A protein surface made of strands and loops poses a mixed chemical problem. Nonpolar side chains lie beside hydroxyls, amides and exposed backbone, and a partner has to cover the former without stranding the latter away from water. Here the surface belongs to a dihydrodiol dehydrogenase from Actinomycetes, possibly a single domain of it, and the binder is a nanobody. All structures and binding effects below come from computation, not measurement.

Target: MKPVGEPITVANEFTEVVVQRVDTRNGSRLLITAPRTGQSISLDALEVEALTWQNPRTLAAMVGNSRAPLLPDEPEGRDDGLA

Starting nanobody: QVQLQESGGGLVQAGGSLRLSCAASGISIEDATAAWYRQTPGKQRERIAIINPVGLTWYVDSVKGRFTISRDDAKNTMYLQMNSLIPEDTAVYYCNLKAETPDGISSFWGRGTQVTVSS

Numbering is sequential along each chain, with no antibody scheme. Every edit is in the binder, and each mutant is made from and compared with the incumbent, the best design so far.

W58→R, in CDR2, ranks far worse. The binder's tryptophan lies against the target's V18, T33 and P35, whereas the arginine mutant has no reliable pose. A flexible, charged chain is probably a poor cover for this largely nonpolar patch.

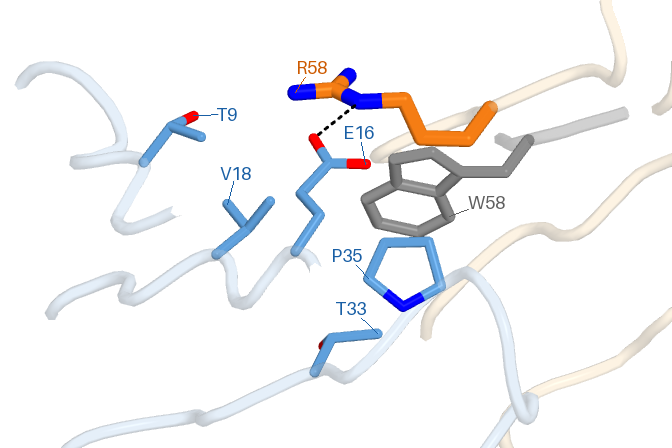
W58→R near the target's V18, T33 and P35, with the old side chain gray, the new one orange and target residues blue. Here and below, any dashes link polar atoms that lie close in one sampled model; the text follows the consensus of the predictions, so the two can differ.

T33→W in CDR1, together with D103→N in CDR3, is predicted to be very harmful. The binder's T33 donates or accepts a hydrogen bond with the target's S40, while its D103 only grazes the target's D73. The mutant cannot be placed with confidence. Crowding by the indole is plausible, though the edits are not separated.

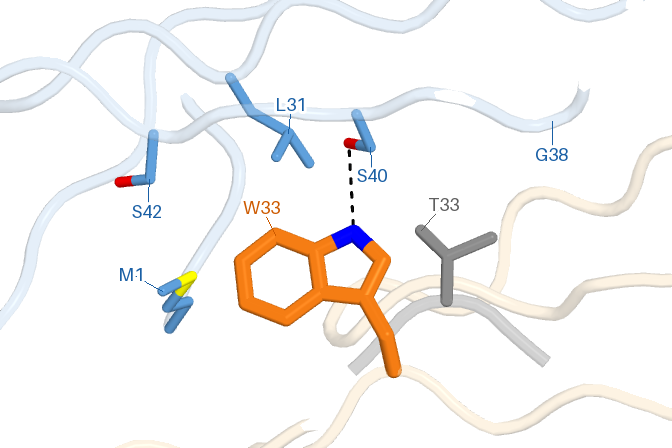
T33→W near the target's L31, G38 and S40.

With N52→W in CDR2 and K98→Y in CDR3, predicted affinity falls steeply. The asparagine hydrogen-bonds to the target's T33, and the lysine rests on the target's G38 and Q39. No dependable pose remains, and either new ring could be too large for its place.

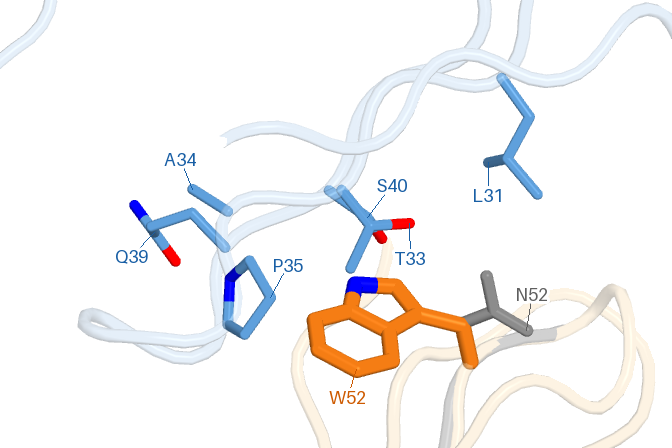
N52→W, overlaid on the incumbent's pose, near the target's L31, T33 and P35.

T33→H alone ranks far worse, again without a credible pose. Histidine can form hydrogen bonds, as the original threonine does with the target's S40, so the likelier difficulty is fitting a rigid ring against that strand.

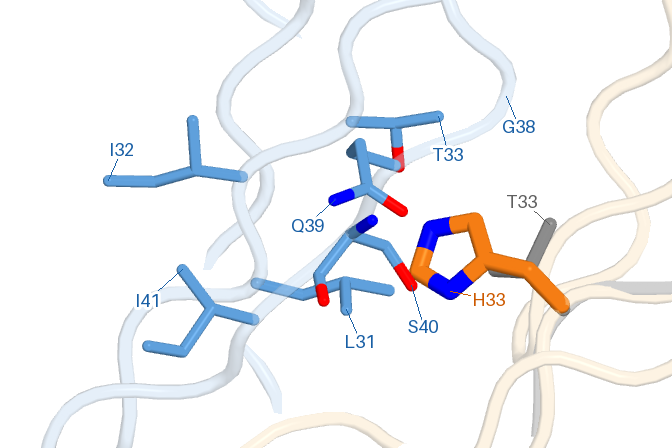
T33→H, overlaid on the incumbent's pose, near the target's G38, Q39 and S40.

When V54→Y in CDR2 accompanies S107→R in CDR3, the modelled interaction gets much weaker and the pose becomes uncertain. The valine nestles against the target's M1, P3 and L31, while the serine has no lasting contact. Suspicion therefore falls on the bulky tyrosine, although the added charge is not cleared.

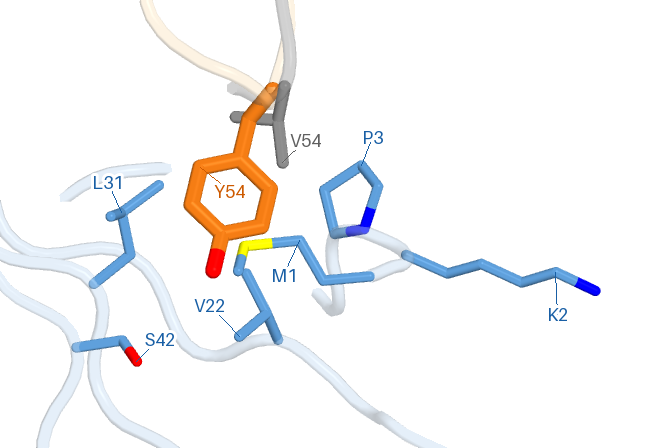
V54→Y, overlaid on the incumbent's pose, near the target's M1, P3 and L31.

D31→M in CDR1 with W58→Y ranks far worse. The aspartate touches the target's M1 and the tryptophan covers the target's V18, T33 and P35, but the mutant has no trustworthy placement. Keeping an aromatic ring at binder position 58 is not enough in this combination.

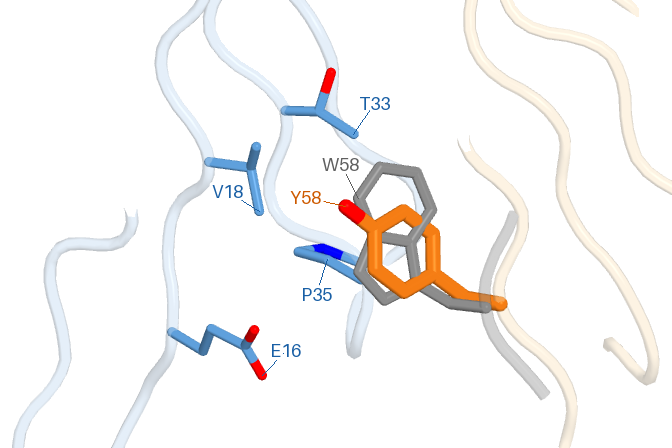
W58→Y near the target's V18, T33 and P35.

T101→H and D103→Y, both in CDR3, are together predicted to be helpful. Neither new residue holds a steady contact, and the old brush with the target's D73 is gone. The gain appears at the binder's E100, which now lies against the target's I41 and hydrogen-bonds to the backbone and side chain of the target's S42. The loop may settle differently, perhaps aided by losing a negative charge near an acidic stretch of target. Both edits enter the incumbent.

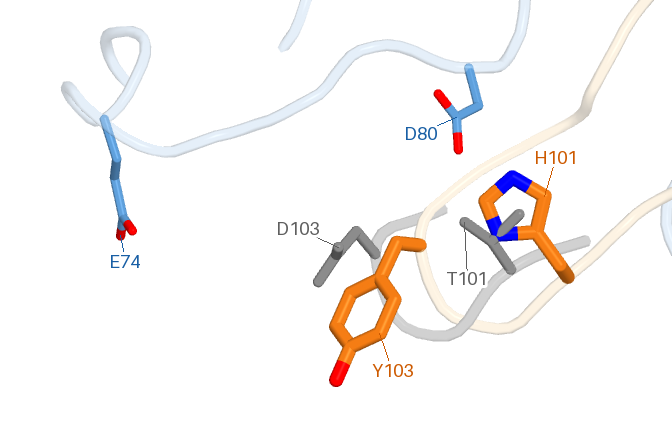
T101→H and D103→Y with the target's E74 and D80.

W58→Q leaves the ranking about where it was. Glutamine keeps only the target's P35 from the tryptophan's patch, and the pose shifts. The binder's L56 leaves the target's P7 to cover the target's V18 and T33, and the binder's H101 reaches the target's E76, while the hydrogen bond to the target's S40 is lost. A neighbor seems to take over the tryptophan's work. The incumbent keeps W58.

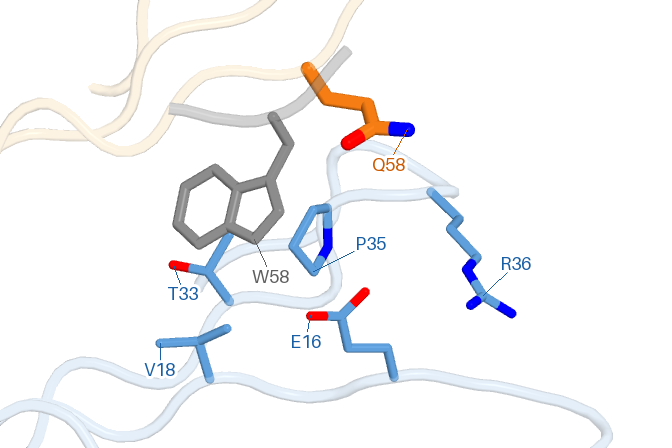
W58→Q near the target's V18, T33 and P35.

Predicted affinity rises with E100→Q in CDR3. Glutamine retains the hydrogen bond to the backbone of the target's S42 but gives up the glutamate's other contacts with S42 and I41. Elsewhere, the binder's Y103 gains a backbone-to-backbone bond with the target's E74, and the binder's framework R47 loses its bond to the backbone of the target's P35. A neutral amide probably costs less to remove from water than a carboxylate. This mutant becomes the incumbent.

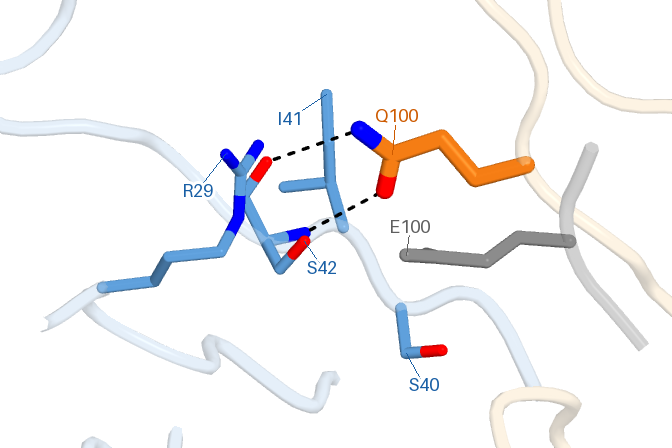
E100→Q near the target's R29, I41 and S42.

W58→V ranks far worse. Valine merely skims the target's P35 through G38, leaving the target's V18 and T33 out of reach. The binder's T33 also loses its bond to the target's S40, and its R47 no longer rests on the target's G38. Nonpolar character without reach appears insufficient.

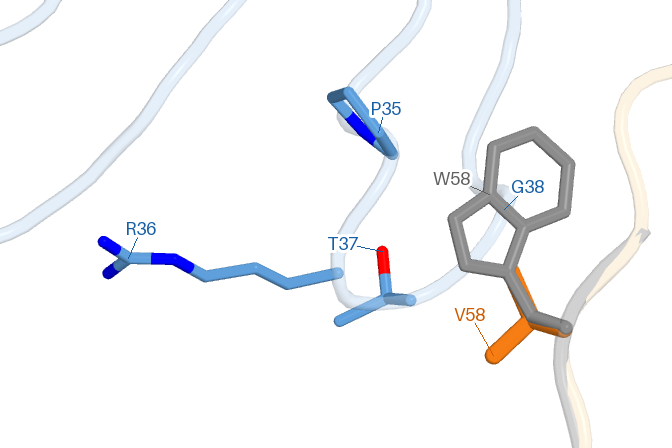
W58→V, with the old binder overlaid on the new pose, near the target's P35, R36, T37 and G38.

P53→Y in CDR2 with F108→Y in CDR3 is predicted to be harmless, but no improvement. Y53 keeps the proline's contacts with the target's M1 and L31, adds the target's V22 and hydrogen-bonds to the target's S42. However, binder position 108 lets go of the target's D80, and the binder's D31 and V54 loosen their hold on the target's M1. Gains and losses seem to cancel, and neither edit is kept.

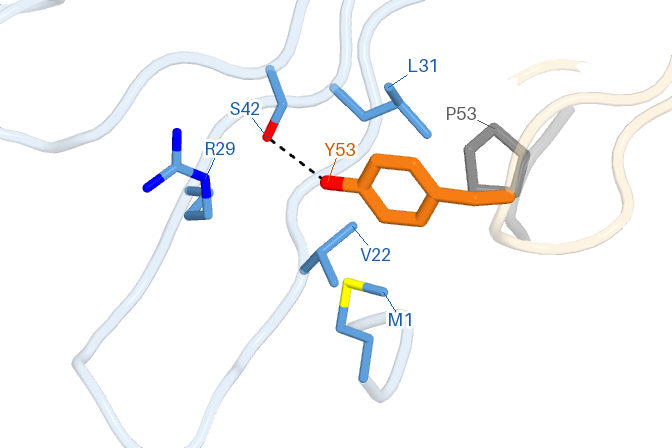
P53→Y near the target's M1, V22, L31 and S42.

The modelled interaction hardly changes with T33→I and the CDR3 edit S106→A, so the incumbent stands. Isoleucine leans on the target's S40 in place of hydrogen-bonding to it, and binder position 106 has no steady contact either way. The threonine's hydroxyl thus looks dispensable.

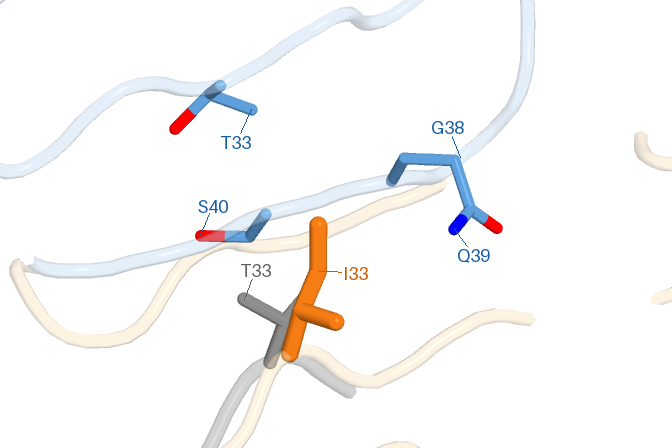
T33→I near the target's G38, Q39 and S40.

T33→N with I50→H in CDR2 ranks about level and is set aside. Asparagine touches the target's S40 and directs its hydrogen bond to the backbone of the target's G38. Binder position 50 trades the target's P35 for G38, and the binder's H101 meets the target's P75. Position 33 of the binder appears to accept compact side chains, polar or not.

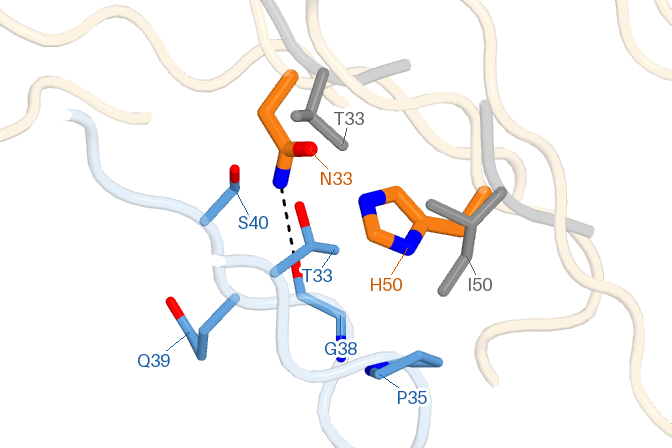
T33→N and I50→H near the target's P35, G38 and S40.

N52→L combined with Q100→S makes the modelled interaction much weaker, with no convincing pose. The original amides hydrogen-bond to the target's T33 and to the backbone of its S42, respectively. Leucine's side chain cannot form such a bond and serine may be too short, but their shares of the damage are unknown.

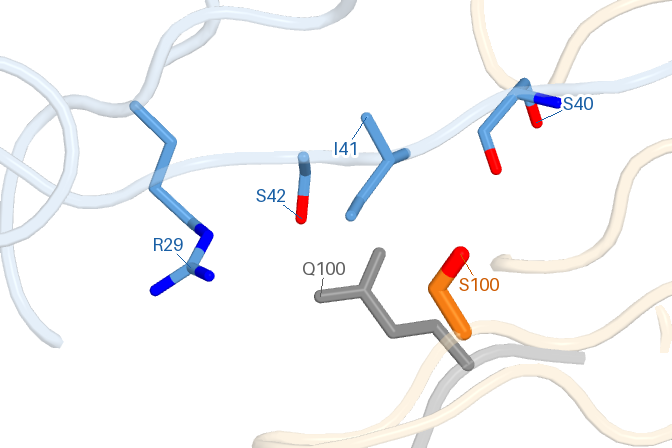
Q100→S, overlaid on the incumbent's pose, near the target's S40, I41 and S42.

P53→V and L56→M, both in CDR2, leave predicted affinity essentially unchanged. Methionine extends the leucine's contact with the target's P7 to V18 and Q20. Valine keeps the target's L31 but loses M1, as does the binder's D31, and the hydrogen bond to the target's S40 gives way to simple contact. The exchange looks even, and the incumbent stays.

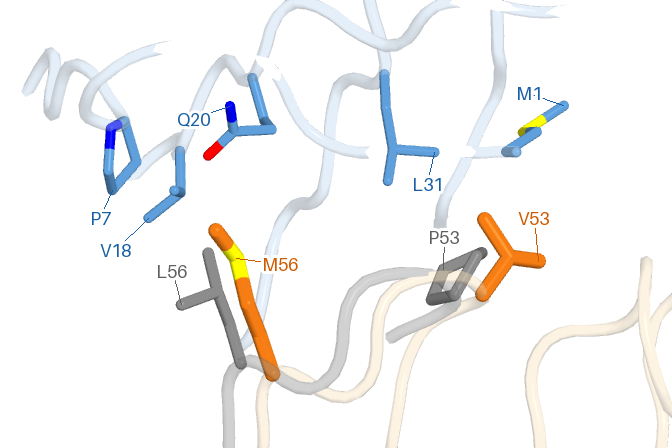
L56→M and P53→V near the target's M1, P7, V18, Q20 and L31.

L56→Q with the CDR3 edit I105→F ranks better. Glutamine exchanges contact with the target's P7 for a hydrogen bond to the target's Q20, amide meeting amide. Phenylalanine preserves the backbone bond to the target's D73 and adds nonpolar contact with the target's I41. The binder's K98 also gains a hydrogen bond to the target's Q39, though the binder's T33 loses its bond to the target's S40. Either edit could drive the gain, and both are carried forward.

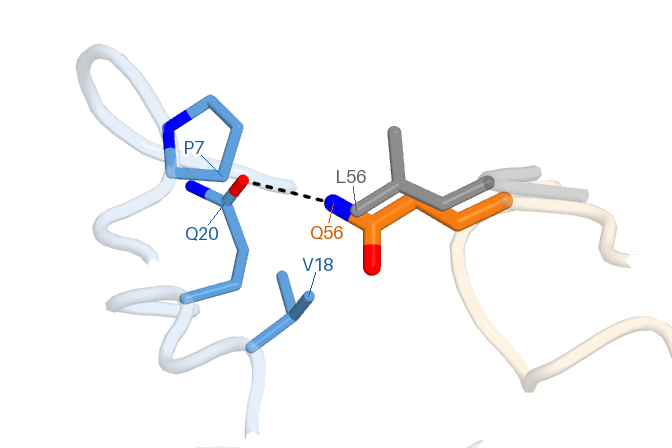
L56→Q near the target's P7, V18 and Q20.

V54→A with S106→A ranks about the same and is not adopted. Alanine only brushes the target's M1, P3 and L31, where valine sits firmly, and binder position 106 still has no steady partner. The binder's N52 gains contact with the target's L31, perhaps compensating, although several other contacts loosen. Valine's full bulk seems unnecessary.

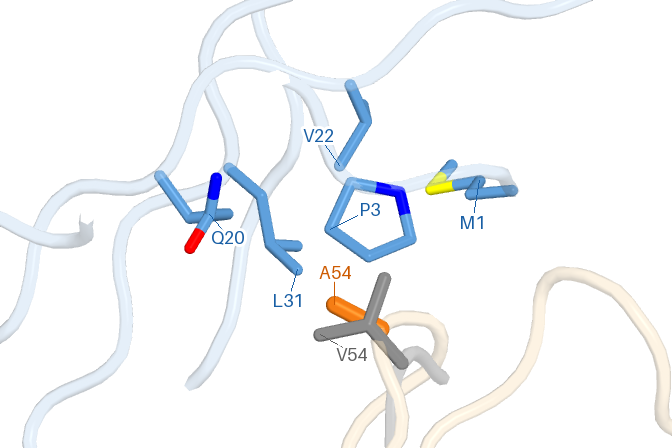
V54→A near the target's M1, P3 and L31.

The best design overall carries L56→Q, E100→Q, T101→H, D103→Y and I105→F. It ranks far better than the start, and its predicted interface is of moderate confidence.

Final nanobody: QVQLQESGGGLVQAGGSLRLSCAASGISIEDATAAWYRQTPGKQRERIAIINPVGQTWYVDSVKGRFTISRDDAKNTMYLQMNSLIPEDTAVYYCNLKAQHPYGFSSFWGRGTQVTVSS

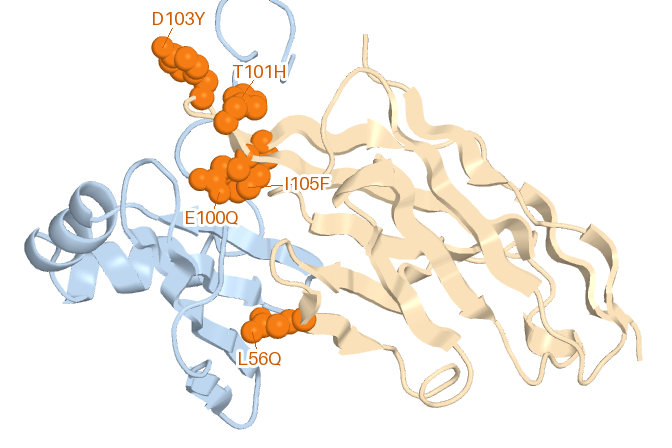
The final complex, with the target pale blue, the binder pale orange and side chains that differ from the start as orange spheres.

The predictions favor a binder that covers this target's nonpolar patches and meets the polar groups around them. Tryptophan at binder position 58 spans the target's V18, T33 and P35; only glutamine, with a shifted pose, matches it among the replacements tried. The binder's P53 and a small nonpolar residue at 54 serve the target's M1 and L31. Neutral amides at binder positions 52, 56 and 100 pair with the target's T33, Q20 and S42 backbone, respectively, while the binder's R47 holds the backbone of the target's R36 and T37, and its K98 meets the target's Q39. In CDR3, the favored design lays F105 on the target's I41 and runs H101 and Y103 along the acidic loop around the target's E74, with no carboxylate left at binder position 100 or 103. The predictions argue against rings at binder position 33 and against arginine or valine at 58. Less certainly, because they were tried only alongside other edits, they also disfavor large aromatics at binder positions 52, 54 and 98, and losing the amides at 52 and 100 together.